# Fitting a minibinder to the aromatic face of a cupin

A tyrosine on a β-strand is the landmark of this site, which also offers a phenylalanine, a proline-histidine loop and several aspartates. The target is a cupin type-2 domain-containing protein from Chromatiaceae.

Target sequence: MARYAAQADQLVAGRKSMGGCILSPLAGEAGIGALVYPDFPFHTYSISNATWYQFMQIEHWHSERDGLLCEAAMRRKLEHRGYAVSRYDYAPGTFFPEHDHAVDKIDGLLSGRLRITMSGQEAVLEPGDMILVPKHVTHTTEVVGEETAVSLDAVRIR

Starting 63-residue minibinder: MKKYKFDPNSEREPLARVKTLAAAESLKRQLEAGAQGKRKAEIVPDEEDGKRVYYVYMLKPAQ

A model of the two together, with the target as the first chain:
């Protein structure tokens, strides 16, 4: 029953949000990723383009583009973008109450699952996801599931 | 206010701003646990626009 072979538009090759992208065998790598591939810039669009606080800017890891997901590869990608990167390992159930940061940050996930609530919206990050957290935007973070969340915390320095 | 700004020469990194001490203490505990005891966090009470705030800083790693 391969009914999802053509469900490419919601099945991104680098979309690991549902355990390896809900990719059909037909478009498991590139074609589906192109259709739902969220190539958002990490900085926000102007308010006239979209209500920026209503959209969470999440980038997904794509093995064809980014190589095999690992700490070194994600760290290198984030550092090339002008961020200083630190690794944190958070136990299941870890919860960060509402807070904000004075600098732009990216939270990149290497393993586990993180629930992020921001501007009245919620997303659950999967391994390979990187979320832009703009400075002064209040958010919460929670480790969900039973795995330790291994996170790269990137602070913008350039 | 210069207190909550990124300063590459500072021995501590600005990590978070929260509105209650309880939230700051929770962040400090969990960030230090996440760093597996290799980094320490500090809580600095302050005021912004007449309102109490708490900054949480991480001390820079030994490297």
């Amino acid at each position: 029953m391969a009914r999802y072979a053509a469900q490419a538009d919601q099945l991104v090759a680098g979309r690991k949000s549902m355990g390896g992208c809900i990719l059909s065998p037909l478009a498991g790598e590139a074609g589906i990723g192109a259709l739902v591939y969220p190539d958002f810039p990490f900085h926000t669009y102007s308010i006239s383009n979209a209500t920026w606080y209503q959209f969470m800017q999440i980038e997904h890891w794509h093995s064809e583009r980014d190589g095999l997901l690992c700490e070194a590869a994600m760290r290198r990608k984030l550092e090339h973008r002008g961020y200083a990167v630190s690794r944190y390992d958070y136990a299941p159930g870890t919860f960060f109450p509402e807070h904000d940061h004075a600098v732009d940050k990216i939270d990149g996930l290497l393993s586990g699952r993180l629930r992020i609530t921001m501007s009245g919206q919620e997303a659950v990050l999967e391994p390979g996801d990187m979320i832009l957290v703009p400075k002064h935007v209040t958010h919460t973070t929670e480790v969900v599931g039973e795995e330790t969340a291994v996170s790269l915390d990137a602070v913008r320095i350039r | 206010m210069k207190k909550y700004k990124f300063d590459p020469n500072s021995e501590r990194e600005p990590l978070a701003r929260v509105k209650t001490l309880a939230a700051a203490e929770s962040l400090k505990r969990q960030l230090e646990a996440g760093a597996q005891g290799k980094r320490k966090a500090e809580i600095v009470p302050d005021e912004e626009d007449g309102k109490r705030v708490y900054y949480v800083y991480m001390l820079k790693p030994a490297q």

The binder's first helix lies across target Y88, F96 and P97, while its first strand follows the target loop from H99 to H101. Every target residue discussed here is numbered above 80, so lower numbers always belong to the binder.

All structures and binding effects here come from computation, with nothing measured at the bench. Each design is built on the baseline, meaning the best design so far, and compared with it.

## The helix end and target Y88 and D89

L31->K + G34->V + R39->Q is predicted to bind far more weakly than the starting design. In the baseline, L31 rests against target F96, G34 makes a backbone-to-backbone hydrogen bond with D89, and R39 hydrogen-bonds to S86 and Y88. The mutant cannot be placed reliably on the target. A charge beside F96, a branched side chain beside D89 and the loss of arginine could each hurt, but their effects are not separated.

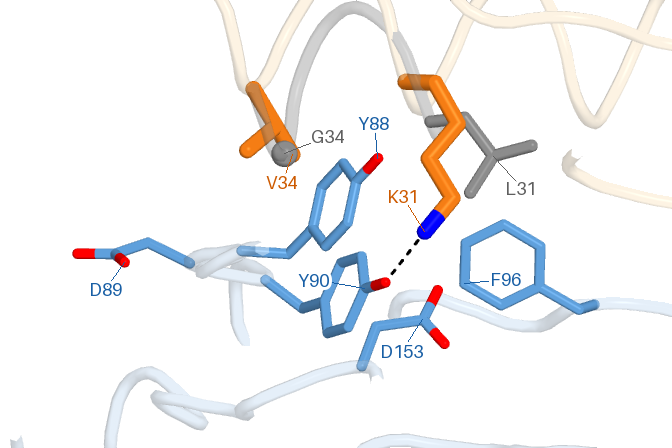
L31->K and G34->V near target Y88, D89 and F96, with old side chains in gray, new ones in orange and target residues in blue. Only one of the repeated predictions is pictured each time, with dashes for its possible hydrogen bonds; the discussion ignores those that don't recur across predictions.

A35->Y leaves predicted binding about where it was. At the end of the helix, alanine and tyrosine both lie against target Y88, while neighboring Q36 loses its contact with D89. The extra ring apparently offers no net advantage over a methyl group, and alanine stays.

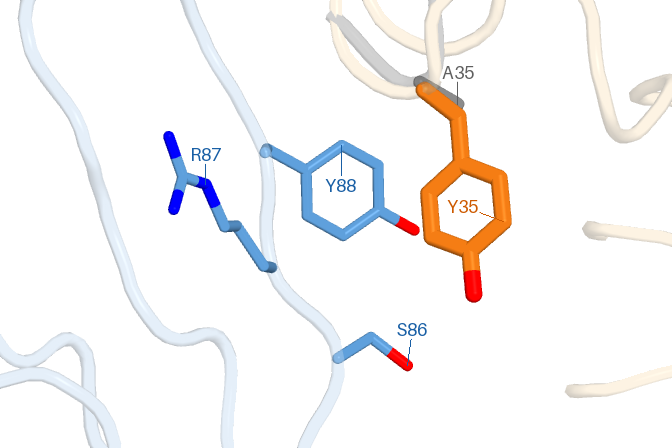
A35->Y beside target S86, R87 and Y88.

Y4->I + G34->F brings a large predicted loss. Y4, in the binder's N-terminal loop, originally touches target A102, and G34 bonds to the D89 backbone. No dependable bound arrangement emerges for the mutant. A phenyl ring may not fit where the two backbones meet, although Y4->I could also contribute.

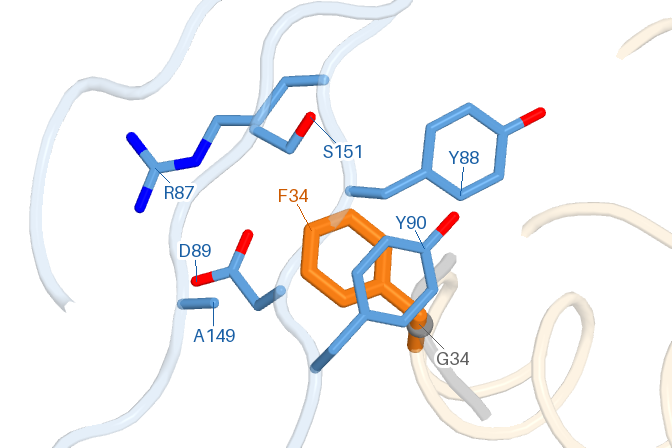
G34->F, with the variant laid onto the baseline pose, near target Y88, D89 and Y90.

With Q36->K, predicted binding is essentially unchanged. In the loop after the helix, lysine keeps the glutamine's contact with target D89 and adds a salt bridge to it. It also comes close to positively charged R87, so attraction and repulsion may cancel. The mutation is not kept.

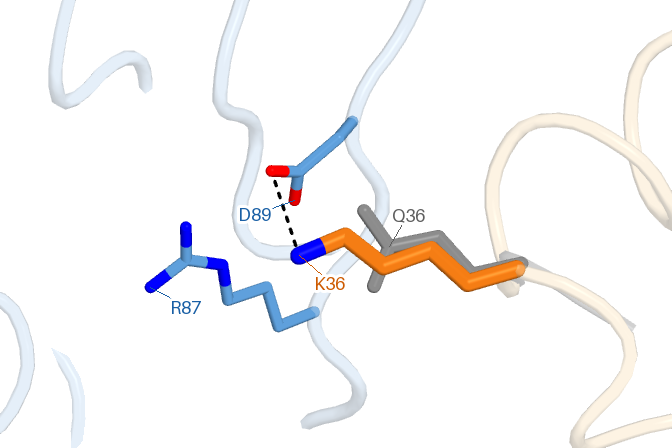
Q36->K with target R87 and D89.

A33->M + G34->S is predicted to bind much more weakly. Of these adjacent helix residues, A33 only grazes target D89, whereas G34 holds its backbone. The mutant's position on the target is too uncertain to read new contacts from. G34 is the likelier source of trouble, given its closer involvement, but this pair cannot establish that.

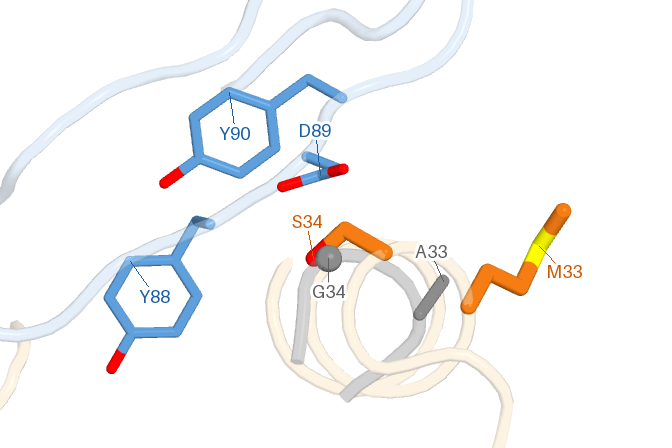
A33->M and G34->S alongside target Y88, D89 and Y90.

## The N-terminal segment and the helix at target P97

Y4->P + R12->K gives a predicted gain and becomes the baseline. Proline gives up the tyrosine's contact with target A102, and position 12, in the first strand, has no lasting target contact as either arginine or lysine. The contacts do not explain the result. Proline might stiffen the loop usefully, but either mutation could be responsible.

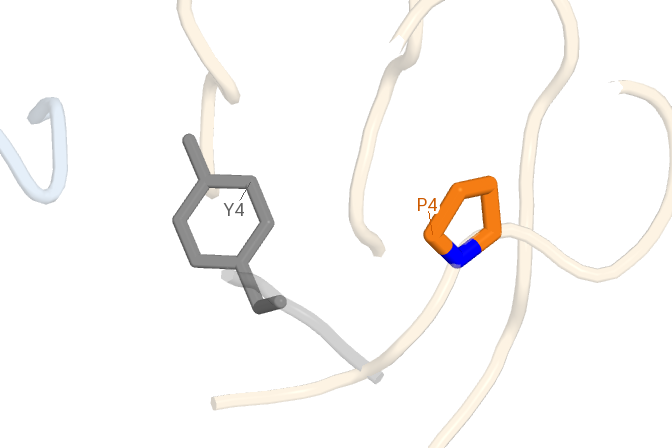
Y4->P, with the old binder laid onto the new pose and no target residue close enough to draw.

S26->I is predicted to bind more tightly, and it too is carried forward. This helix position meets target P97 both before and after. A proline ring presents a nonpolar surface, which probably suits isoleucine's hydrocarbon better than serine's small, polar side chain. Because this is a single mutation, the credit belongs to position 26.

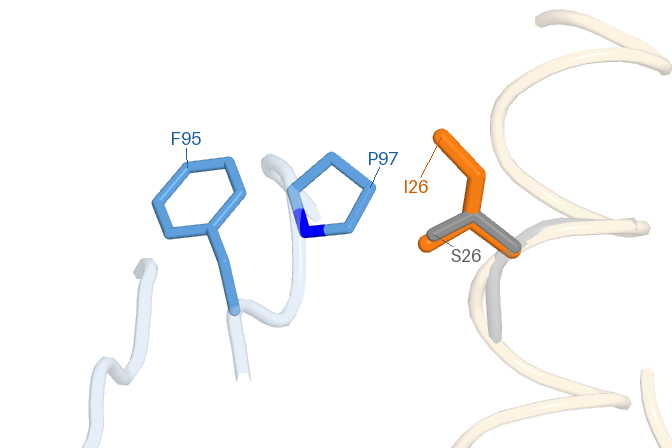
S26->I next to target F95 and P97.

## Loop and strand contacts around target Y88 and H99

Q36->N makes no clear difference to predicted binding. Asparagine is one methylene shorter than glutamine and only just reaches target D89, where glutamine packs against it. That packing therefore seems to contribute little. The baseline keeps Q36.

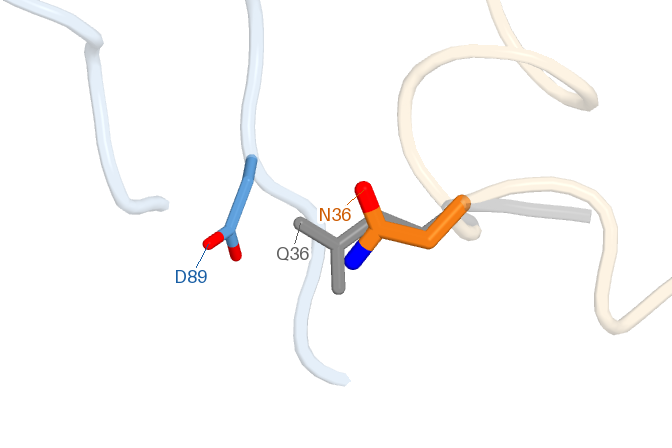
Q36->N near target D89.

For E13->I + A16->V + A35->F, the prediction is a large loss. In the first strand, position 13 loses its glancing contact with target V103, while valine at 16 meets H99 as alanine did. Phenylalanine at 35 still lies against Y88. Elsewhere, binder F6 picks up a contact with I157 and binder A23 comes away from P97.

Since tyrosine was tolerated at 35 on an earlier baseline, the strand mutations look more suspect. A branched valine might crowd the H99 loop and shift the binder, though no design tests it alone.

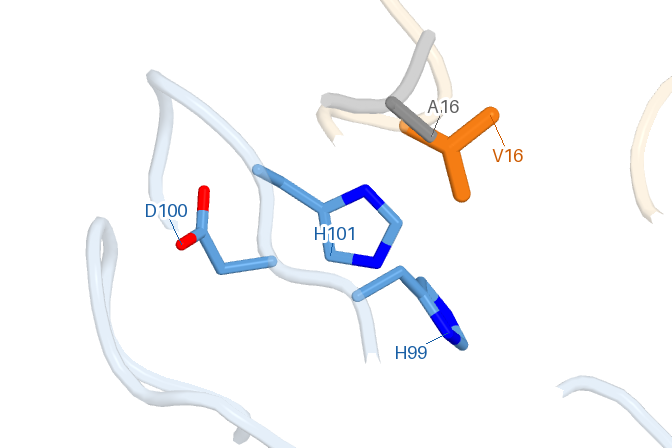
A16->V beside target H99, D100 and H101.

M58->N is predicted to bind more weakly. From the binder's third strand, methionine reaches over to target Y88, which asparagine scarcely brushes. A long, flexible thioether fits well against an aromatic ring, and the short polar amide probably leaves that ring less well covered. M58 stays.

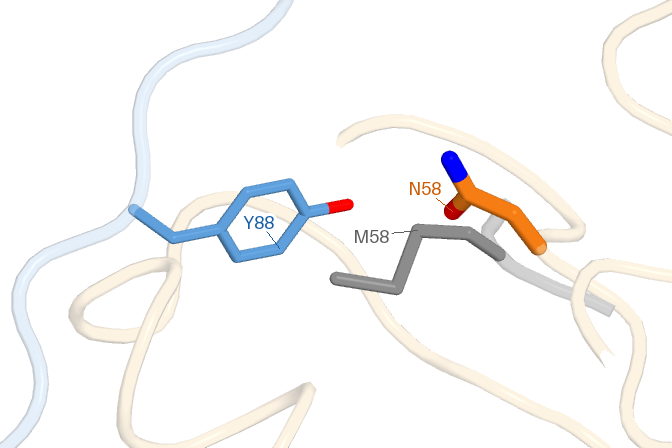
M58->N with target Y88.

## The helix and first strand, from target D89 to H99

G34->D produces a large predicted loss. The baseline has glycine's backbone hydrogen bond to target D89, while the mutant has no reliable docked position. Here a change at 34 is sufficient by itself. Aspartate adds bulk where the backbones approach and puts a negative charge near an acidic residue, and both plausibly count against it.

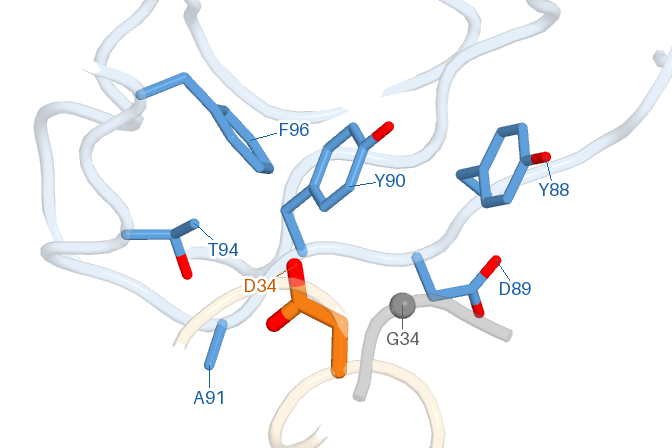
G34->D among target Y88, D89, Y90 and F96.

Q30->H + G34->S + R39->K is predicted to bind far more weakly, although its contacts look attractive. Histidine keeps the glutamine's packing with target T94 and F96 and adds a hydrogen bond to the F95 backbone. Serine retains the backbone bond to D89 and presses against Y88, D89 and Y90. Lysine only skims S86, as R39 does in this baseline, and binder Q36 gains a hydrogen bond to D89.

These contacts do not account for the loss. Serine's new neighbors may reflect crowding, which would agree with the earlier G34->S design, but in neither case is serine tested alone.

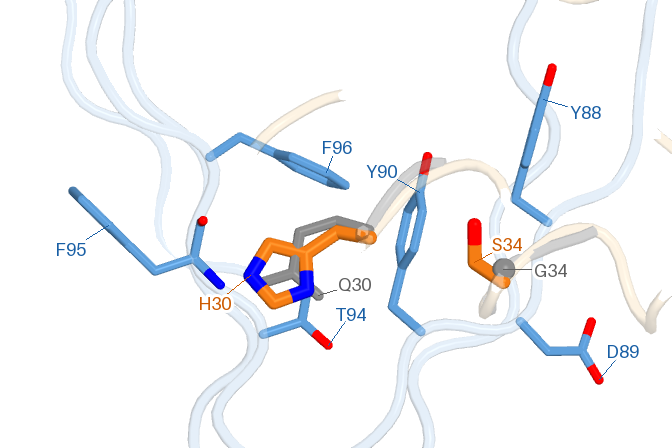
Q30->H and G34->S facing target Y88, D89, Y90, T94, F95 and F96.

A large predicted loss also follows V18->Q + Q30->W. In the baseline, strand residue V18 sits against target H99, and helix residue Q30 against T94 and F96. The mutant yields no trustworthy complex. Glutamine may spoil a nonpolar contact at 18, or tryptophan may be too large for the space at 30, or both.

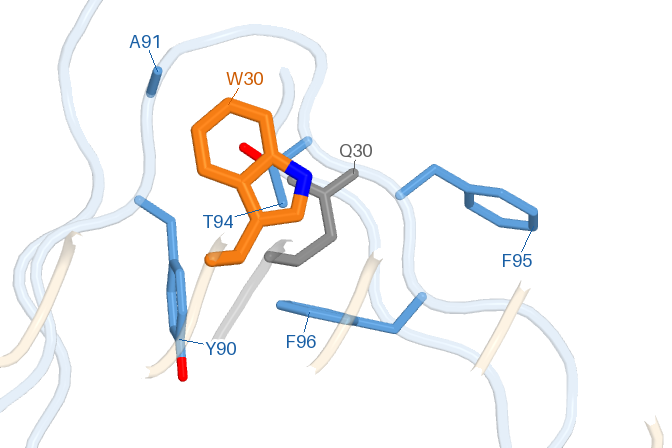
Q30->W near target Y90, T94, F95 and F96.

E11->D + L15->A + L27->M is predicted to bind more tightly, and all three mutations enter the baseline. Loop position 11 has no persistent target contact either way. At strand position 15, the backbone hydrogen bond switches from target H101 to K105. In the helix, methionine covers F96, P97 and H99, just as leucine did.

Other contacts shift as well. Binder F6 gains V155 and P8 gains I157, while A23 leaves P97 and E13 approaches the like-charged D153. The smaller alanine may let the N-terminal segment settle differently, and flexible methionine may fit the rings better, but no single mutation can claim the gain.

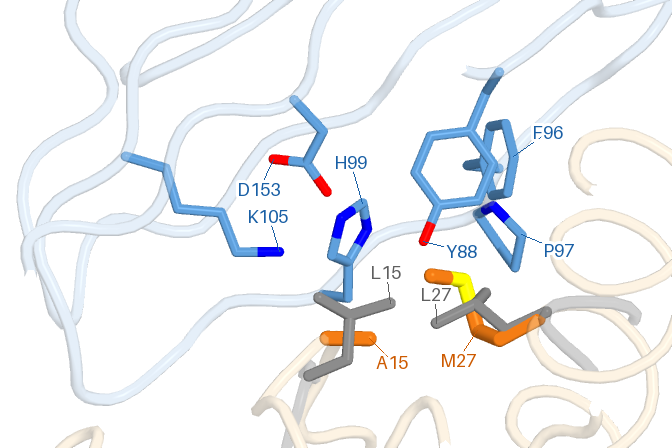
L27->M and L15->A with target F96, P97, H99 and K105.

## Target Y88 and the rim of the site

G34->A is predicted to bind more weakly than this baseline. Alanine preserves the backbone bond to target D89 and adds contacts with Y88 and Y90, and binder E13 is no longer close to D153. That all sounds helpful, yet one added methyl carries a net predicted cost. Glycine probably allows a closer approach, or a backbone shape at the helix end that other residues adopt less easily. It stays.

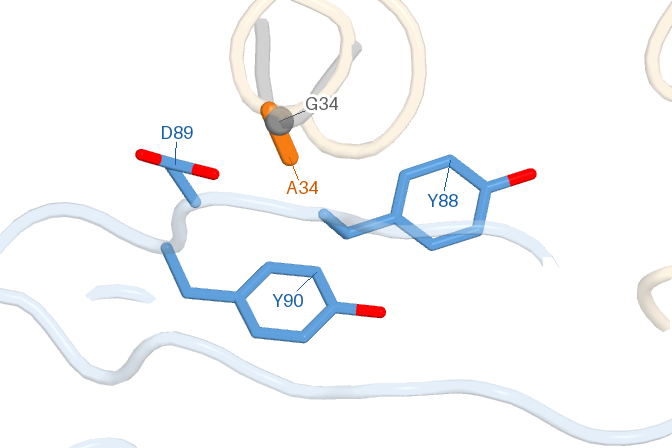
G34->A against target Y88, D89 and Y90.

R39->M comes out roughly level in predicted binding and is not kept. This loop position trades a hydrogen bond to target S86 for packing against Y88. Binder L31 also gains Y88, and E13 moves away from D153 and onto V103, while F6 loses V155 and P8 loses I157. These exchanges may balance out, and the arginine's hydrogen bond appears replaceable.

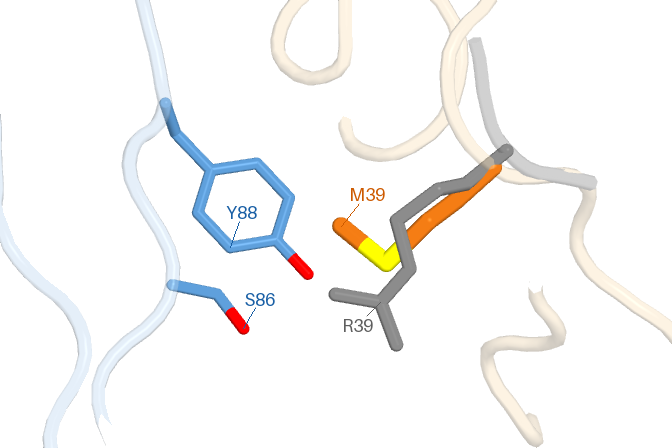
R39->M beside target S86 and Y88.

P8->E + A15->M + K40->R yields neither a clear predicted gain nor a loss. Glutamate at loop position 8 keeps only a trace of proline's contact with target I157. Methionine at 15 reaches Y88, but the backbone bond to K105 is gone. Position 40, in the second strand, makes no stable target contact with either residue. New packing may offset what is lost, and the baseline stands.

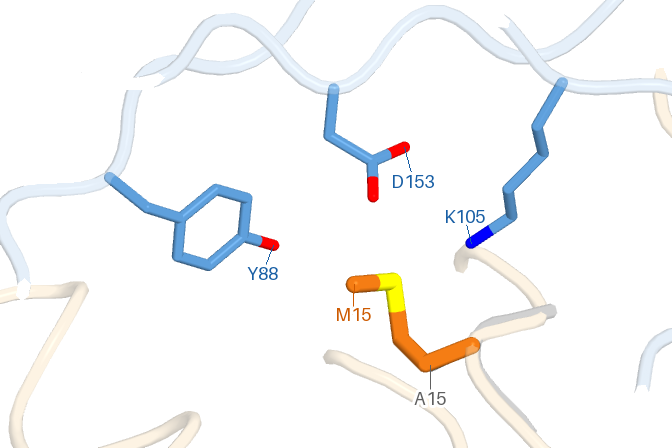
A15->M near target Y88, K105 and D153.

A33->L has little effect on predicted binding and is not carried forward. Leucine, like alanine, hardly reaches target D89. Adjacent helix residues point about 100 degrees apart, which probably explains why 33 accepts bulk when 34 does not. It also strengthens the suspicion that serine was the problem in A33->M + G34->S.

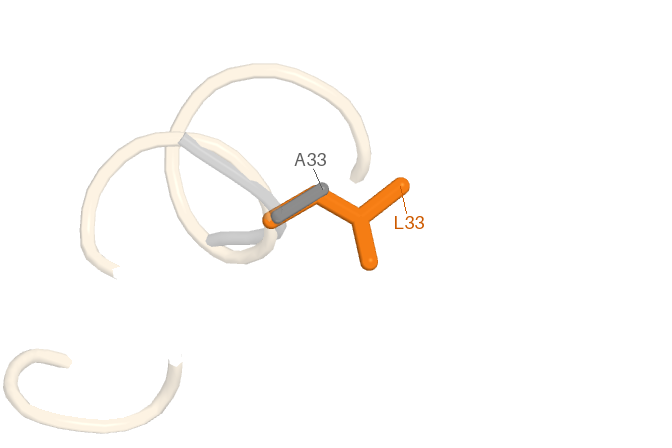
A33->L, with no target residue close enough to draw.

## The whole interface

The best design overall carries Y4->P + E11->D + R12->K + L15->A + S26->I + L27->M. It is predicted to bind far more tightly than the starting design, and its interface is modelled with confidence.

Final sequence: MKKPKFDPNSDKEPAARVKTLAAAEIMKRQLEAGAQGKRKAEIVPDEEDGKRVYYVYMLKPAQ

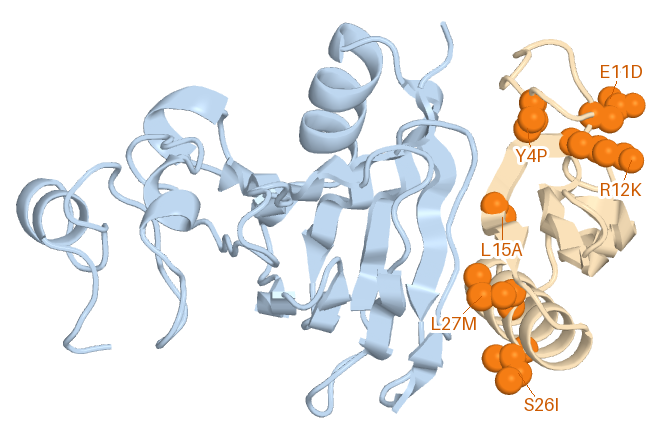
The final complex, with the target in pale blue, the binder in pale orange and side chains that differ from the start as orange spheres.

The predictions favor a largely nonpolar helix face over target F96, P97 and H99, supplied by binder I26, M27 and L31. Isoleucine at 26 is the one predicted gain traced to a single mutation. Beside these, Q30 lies against T94 and F96 and hydrogen-bonds to the F95 backbone. Target Y88 is covered by A35, where alanine suffices, and M58, where a long nonpolar side chain does better than a short amide.

Along the first strand, the final model places small nonpolar A16 and V18 against H99, and the backbones of P14 and A15 bond to K105. R17 holds D100 through a backbone hydrogen bond and a salt bridge, although no mutation tests it. In the N-terminal loop, P4 now touches A102, F6 lies on V155 and I157, and P8 also meets I157.

Above all, the predictions favor glycine at 34, with its backbone bonded to D89. Every design that replaces it is predicted to bind more weakly, even when contacts are added. They also argue against a short polar residue at 58 and, less certainly because the mutations came in groups, against extra bulk at 16 or 30 and polar residues at 18 or 31. Positions 33, 35, 36 and 39 tolerate the single mutations tried, but none of those offers a predicted gain.